User: An arginine-flanked histidine sits on a loop beside a helix with several acidic residues. This site belongs to RidA, an alphaproteobacterial deaminase that clears reactive enamine intermediates.

The target sequence is: MKQDFSRHEIDAPDAPRTTHRRYSQGIEIRNVSRTLYISGQIPVEADGARPSDFKAQARLAWRNVERQLAAAGMSLDDLVKVTVFLASYEYRDENAEVRFEIMGDRMVALSTVIAGPYDPAWLIEIEAIAAA

The starting nanobody is: EVQLVESGGGLVQPGGSLRLSCAASGFTFKYWSASWVRQAPGKGLEWVSYIKYDGSEINYADSVKGRFTISRDNSKNTLYLQMNSLRAEDTASYYCARIDMETDEYDVWGQGTLVTVSS

Modelled complex:
Amino acid sequence: MKQDFSRHEIDAPDAPRTTHRRYSQGIEIRNVSRTLYISGQIPVEADGARPSDFKAQARLAWRNVERQLAAAGMSLDDLVKVTVFLASYEYRDENAEVRFEIMGDRMVALSTVIAGPYDPAWLIEIEAIAAA
Amino acid sequence: EVQLVESGGGLVQPGGSLRLSCAASGFTFKYWSASWVRQAPGKGLEWVSYIKYDGSEINYADSVKGRFTISRDNSKNTLYLQMNSLRAEDTASYYCARIDMETDEYDVWGQGTLVTVSS
């Protein structure tokens, strides 16, 4: 008999606790039928256009994540792990706000790292893992 | 520039009331949870109250439960603390503080507003 897909937030009692964070320390998934690995999405349109403003770049990178999900018949609800690469520490607030704008109350395992994306004009790059 | 500015402090008699305001600017306040924290003269910081970004979760320190009410108006980018039945022990500088949604730490603080409860 086939068991249903499920996901569970993990927050170890003997590690630093998450009280007001807007992400999970871990996401456990069970009875997964398929997994999608999304390469780092850059803030560039298919025609090569790239906005200069950080929030516009962040929204575009997230839109490119959504485009990859849609191509696989998935949505933001299927995300389990997200890694965000920021070009500079100065973008922390705007990054958090855009992520909340797009993800709302969806909980994922998250890493945010200050590390220059391959091209210095890219202020943000987002890679992700989805499961269903 | 990311900023929190408290106002509404002053001198009040025991049993009196005050309403503190905290004006937020330079960021989108409605996405950020916040707290009131106080510091009595010569003492350390004491957490007073917490409110979630959407107002759906509110907590109080035992020392203020039933007397203080935290609220927020996201359309005005303002956090409030209604303080009733004030006591001498409530004398302190009151700070509003933003909670960093990545680290769960207070990352932006106001300058504070002084509340003095005295006869």

How do they meet?

Advisor: The binder's CDR1 loop lies against the helix around target Glu97, while CDR2 and CDR3 reach both the helix and the loop bearing target His20 and Arg22. Numbering is sequential along each chain, not an antibody scheme. All structures and outcomes here come from a predictive model, not from experiment. Each candidate mutates the reference, the best binder so far, and is compared with it.

User: Binder Tyr31 rests against target Glu97, Phe100 and Glu101. Binder Tyr53 touches target Arg22 and Phe100 and hydrogen-bonds to Asp105. What about Tyr31 to Ile with Tyr53 to Arg?

Advisor: The pair is predicted to impair binding severely, and the model cannot place the binder reliably. Losing both rings may strip the cover from target Phe100, but neither mutation can be singled out.

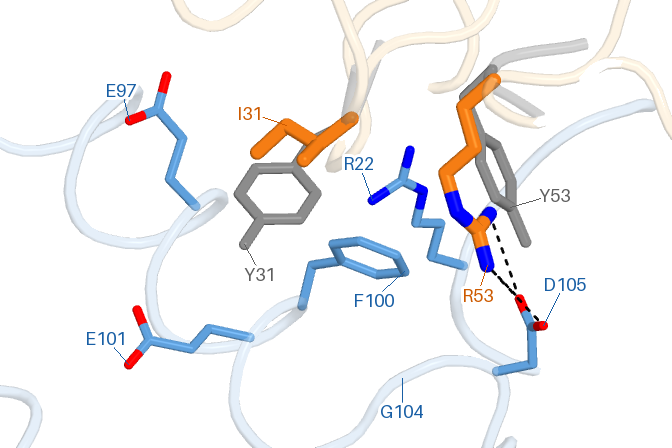
Binder Tyr31 to Ile and Tyr53 to Arg, with old side chains gray, new ones orange, and target residues including Arg22, Glu97 and Phe100 blue. Each close-up shows one of several predicted models, with close polar atoms joined by dashes; the discussion ignores those that don't recur across predictions.

User: Binder Arg98 forms a salt bridge with target Asp93. Binder Glu102 forms one with target Arg99 and hydrogen-bonds to Thr112 and, through its backbone, Tyr23. What do Arg98 to Thr and Glu102 to Asp do?

Advisor: This candidate is less likely to bind, by the model, and its placement is uncertain. Threonine cannot supply a salt bridge, though the shorter acid could also contribute.

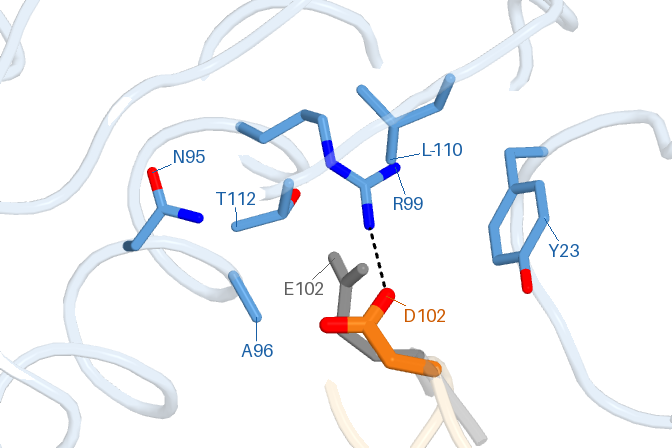
Binder Glu102 to Asp, near target Tyr23, Arg99 and Thr112.

User: Binder Asp104 hydrogen-bonds to the backbone of target Thr19 and His20 and lies against His20 and Arg21. What of Asp104 to Gly, with Tyr53 to His beside target Arg22, Phe100 and Asp105?

Advisor: Together they are predicted to improve binding, and this becomes the reference. His53 keeps the packing without the bond to target Asp105, Gly104 only grazes the loop, and binder Tyr31 gains a backbone hydrogen bond to target Arg22. Smaller side chains may let the loops settle differently.

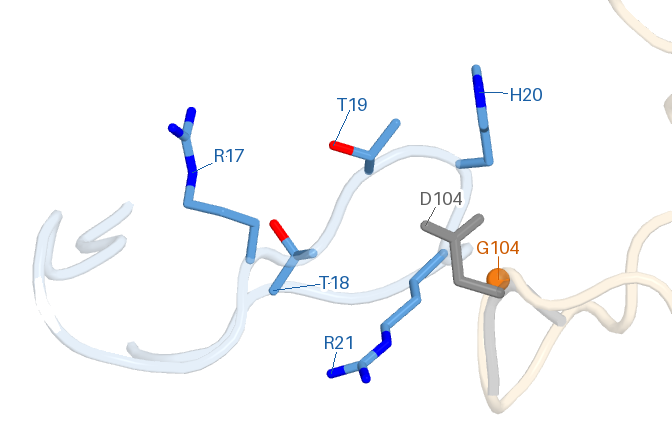
Binder Asp104 to Gly, beside target Thr19, His20 and Arg21.

User: Binder Lys52 skims target Asp105, His53 lies on target Arg22 and Phe100, and Arg98 pairs with target Asp93. How about Lys52 to Ile, His53 to Phe and Arg98 to Thr?

Advisor: By the model, binding is far less likely. Ile52 meets target His20, Phe53 keeps only target Arg22, and Thr98 has no lasting partner. Binder Tyr31 and Met101 lose their backbone bonds to target Arg22. Binder Asp100 now lies near target Asp93, so repulsion may be replacing attraction there.

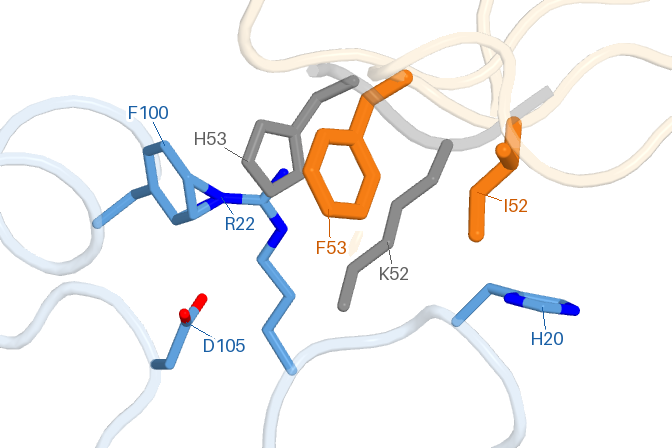
Binder Lys52 to Ile and His53 to Phe, with target His20, Arg22, Phe100 and Asp105.

User: Suppose Tyr31 to Arg comes with Glu102 to Met. The tyrosine contacts target Arg22, Glu97 and Phe100, and the glutamate target Tyr23, Arg99 and Thr112.

Advisor: That is predicted to impair binding greatly, leaving no dependable arrangement to inspect. Arginine might seem suited to an acidic helix, but the candidate gives up both a ring and the charge facing target Arg99, and either loss could matter.

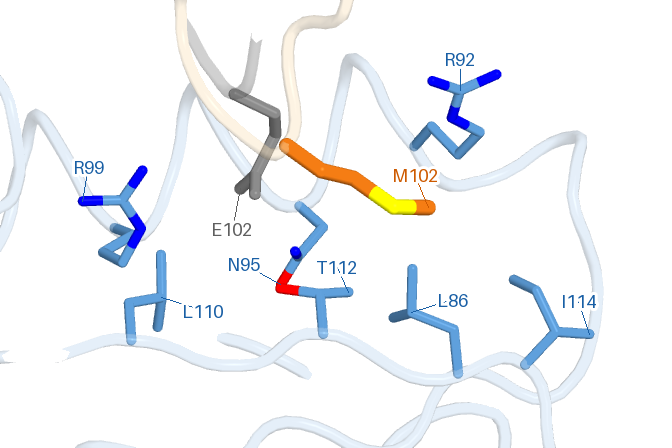
Binder Glu102 to Met, among target Arg99, Leu110 and Thr112.

User: And Tyr31 to Lys at that same spot, with Ile99 to Val, where the isoleucine leans on target His20?

Advisor: The model finds this much less likely to bind and settles on no clear complex. Another large loss involving binder Tyr31 suggests that its ring matters, although valine also offers target His20 less surface.

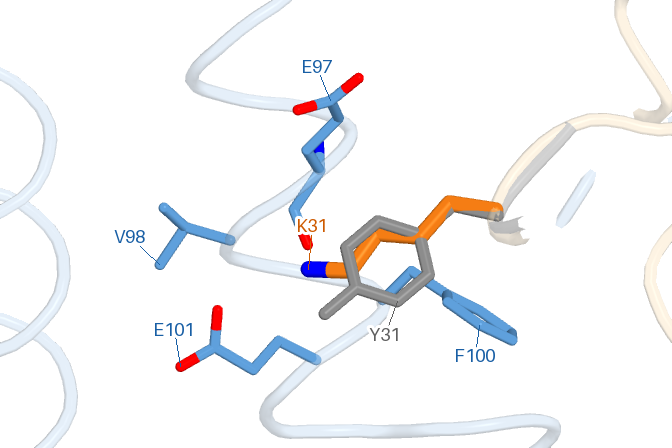
Binder Tyr31 to Lys, overlaid on the reference's pose, near target Glu97, Phe100 and Glu101.

User: What about His53 to Tyr and Glu102 to Asp? The histidine touches target Arg22 and Phe100, and the glutamate bonds to target Tyr23, Arg99 and Thr112.

Advisor: Predicted binding is essentially unchanged, so the reference stays. Tyr53 touches target Arg22 and bonds to Asp105. Asp102 keeps target Tyr23 and Arg99 but loses Thr112. Charge may matter more than reach here, though small gains and losses elsewhere could be cancelling out.

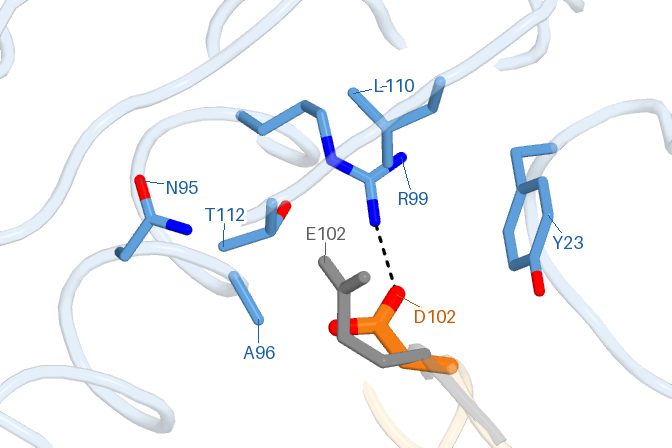
Binder Glu102 to Asp, facing target Tyr23, Arg99 and Thr112.

User: Binder Tyr31 covers target Glu97 and Phe100, Ile99 meets target His20, and Glu102 pairs with target Arg99. What follows from Tyr31 to Ser, Ile99 to Leu and Glu102 to Gln?

Advisor: They are predicted to impair binding sharply, with no trustworthy placement. Serine lacks the ring, and glutamine has glutamate's shape without its charge. Both are plausible causes, and leucine is not excluded.

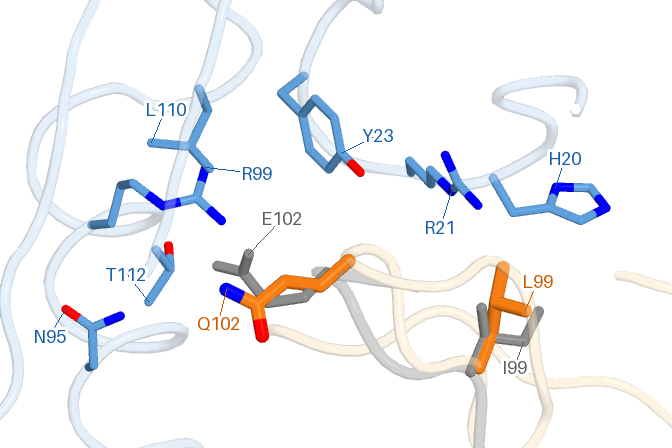
Binder Ile99 to Leu and Glu102 to Gln, overlaid on the reference's pose, with target His20, Tyr23 and Arg99.

User: Binder Phe27 only brushes target Glu97. How does Phe27 to Tyr fare with Ile99 to Tyr, at the contact with target His20?

Advisor: It is less likely to bind, by the model. Tyr99 keeps target His20 and adds a hydrogen bond to the Thr19 backbone. However, binder His53 leaves target Phe100, and binder Met101 loses target Ala96 and its backbone bond to Arg22. The bulkier residue may displace its neighbours.

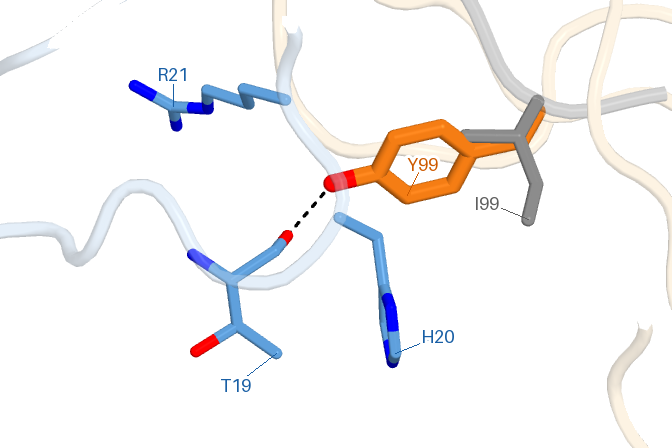
Binder Ile99 to Tyr, beside target Thr19, His20 and Arg21.

User: Binder Thr28 hydrogen-bonds to target Glu97 through backbone and side chain, and the backbone of binder Thr103 bonds to target Arg21. What about Thr28 to His and Thr103 to Gln?

Advisor: These mutations are predicted to impair binding. His28 keeps its bonds and adds packing against target Glu97, while the Gln103 backbone switches to target Thr18. The contacts do not clearly explain the loss.

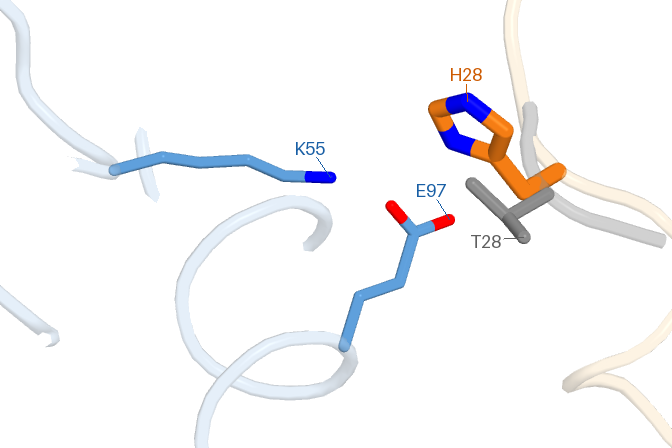
Binder Thr28 to His, with target Lys55 and Glu97.

User: Binder Ser33 just reaches target Arg22. What if Ser33 to Asp joins Glu102 to Asp, shortening the acid that contacts target Tyr23, Arg99 and Thr112?

Advisor: The candidate is more likely to bind, by the model, and becomes the reference. Asp33 forms a salt bridge with target Arg22, while Asp102 keeps target Tyr23 and Arg99. The new charge pair probably outweighs the lost bond to target Thr112 and binder Trp32's lost contact with target Ala96.

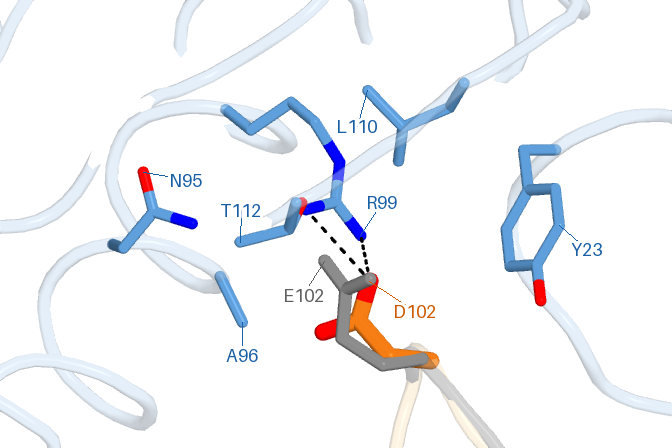
Binder Glu102 to Asp, alongside target Tyr23, Ala96, Arg99 and Thr112.

User: Binder His53 now contacts target Arg22, Phe100 and Asp105, Asp102 pairs with target Arg99, and Gly104 skims the target loop. What about the reversions His53 to Tyr, Asp102 to Glu and Gly104 to Asp?

Advisor: Predicted binding holds about level, and the reference stands. Glu102 regains target Thr112, Asp104 bonds to the loop backbone again, and Tyr53 keeps target Phe100 and Asp105. This candidate differs from the start only by Ser33 to Asp, so that mutation appears sufficient for a gain.

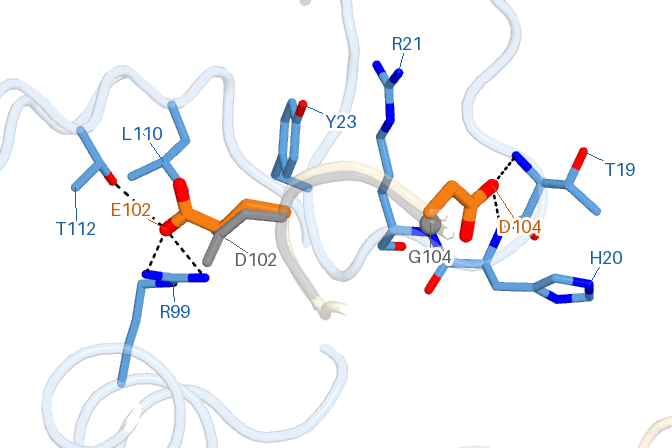
Binder Asp102 to Glu and Gly104 to Asp, with target Thr19, His20, Arg99 and Thr112.

User: Binder Lys52 lightly touches target Asp105, and Arg98 pairs with target Asp93. How do Lys52 to His and Arg98 to Lys compare?

Advisor: They are predicted to impair binding heavily. Lys98 keeps the salt bridge, but His52 has no stable contact. Target Arg22 loses its bridge to binder Asp33 and its backbone bond to binder Met101, and binder His53 leaves target Phe100. Seemingly mild swaps may thus unsettle contacts elsewhere.

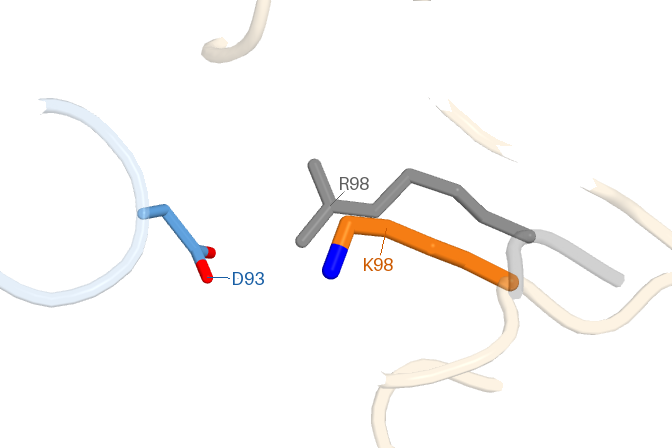
Binder Arg98 to Lys, opposite target Asp93.

User: Binder Lys30 and Ala34 make no consistent target contact, and binder Asp107 sits near target Asp93. What about Lys30 to Arg, Ala34 to Met and Asp107 to Ser?

Advisor: This set is predicted to improve binding and is carried into the reference. None of the new residues holds onto the target. Removing an acid near target Asp93 plausibly relieves repulsion, though the other mutations could help by shaping CDR1.

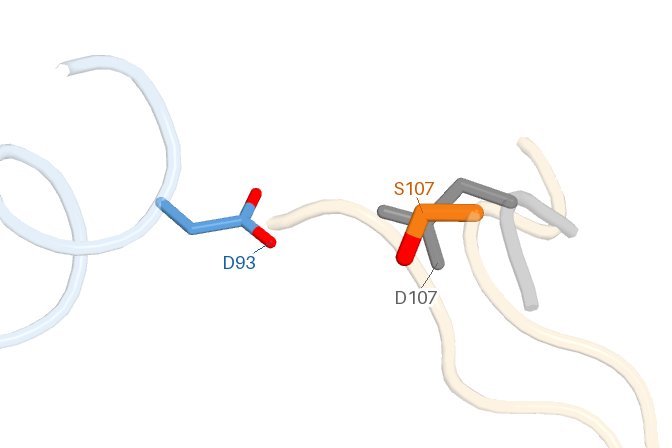
Binder Asp107 to Ser, near target Asp93.

User: Binder Asp33 pairs with target Arg22, and His53 contacts target Arg22, Phe100 and Asp105. Binder Met101 bonds backbone to backbone with target Arg22 and lies against it, Ala96 and Phe100. What of Asp33 to Ser, His53 to Tyr and Met101 to Ile?

Advisor: Binding becomes far less likely, by the model. Ser33 and Ile101 both let go of target Arg22, though Ile101 keeps its helix contacts. Tyr53 retains target Arg22 and Asp105 but not Phe100, and binder Lys52 loses a salt bridge to target Asp105. The looser hold on target Arg22 is a likely cause.

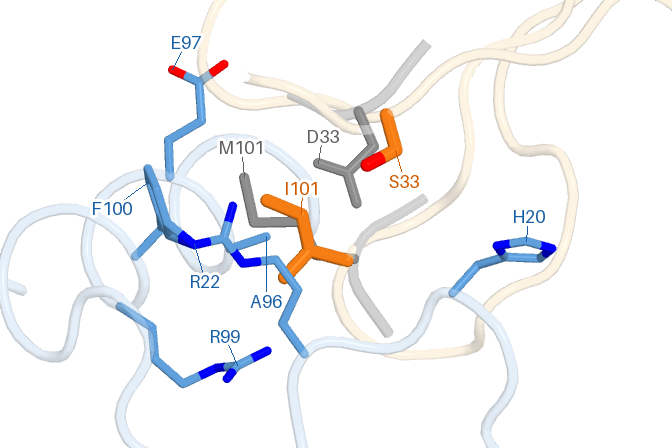
Binder Asp33 to Ser and Met101 to Ile, with target Arg22, Ala96 and Phe100.

User: Which design is best overall?

Advisor: It carries Lys30 to Arg, Ser33 to Asp, Ala34 to Met, Tyr53 to His, Glu102 to Asp, Asp104 to Gly and Asp107 to Ser. By the model, it is far more likely to bind than the start, and its interface is confidently predicted.

Its sequence is: EVQLVESGGGLVQPGGSLRLSCAASGFTFRYWDMSWVRQAPGKGLEWVSYIKHDGSEINYADSVKGRFTISRDNSKNTLYLQMNSLRAEDTASYYCARIDMDTGEYSVWGQGTLVTVSS

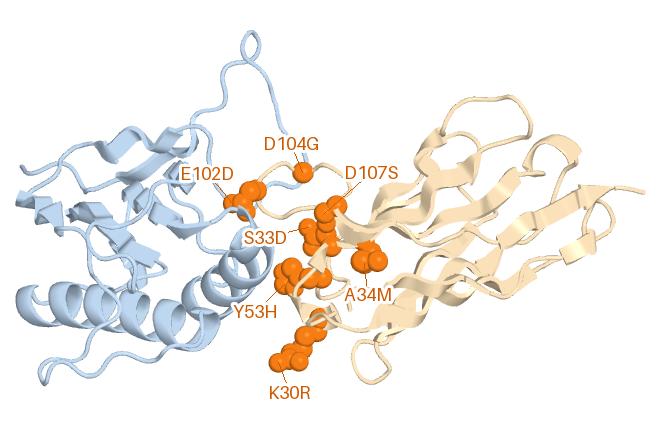
The whole final complex, with the target pale blue, the binder pale orange and the mutated side chains as orange spheres.

User: What does this target want from a binder?

Advisor: The predictions favor surrounding target Arg22 with an acid at binder position 33, backbone bonds from binder Tyr31 and Met101, and histidine or tyrosine at 53. They favor matched charges elsewhere too: either acid at binder 102 for target Arg99, binder Arg98 for target Asp93, and binder Lys52 for target Asp105. Binder Thr28, Tyr31 and Trp32 hold the helix at target Glu97, while binder Tyr50 and Ile99 cover target His20.

They disfavor removing the ring at binder 31, neutralizing 102, replacing Arg98 or enlarging 99, and possibly keeping an acid at 107. Since these mutations come in groups, each single-position preference remains an inference.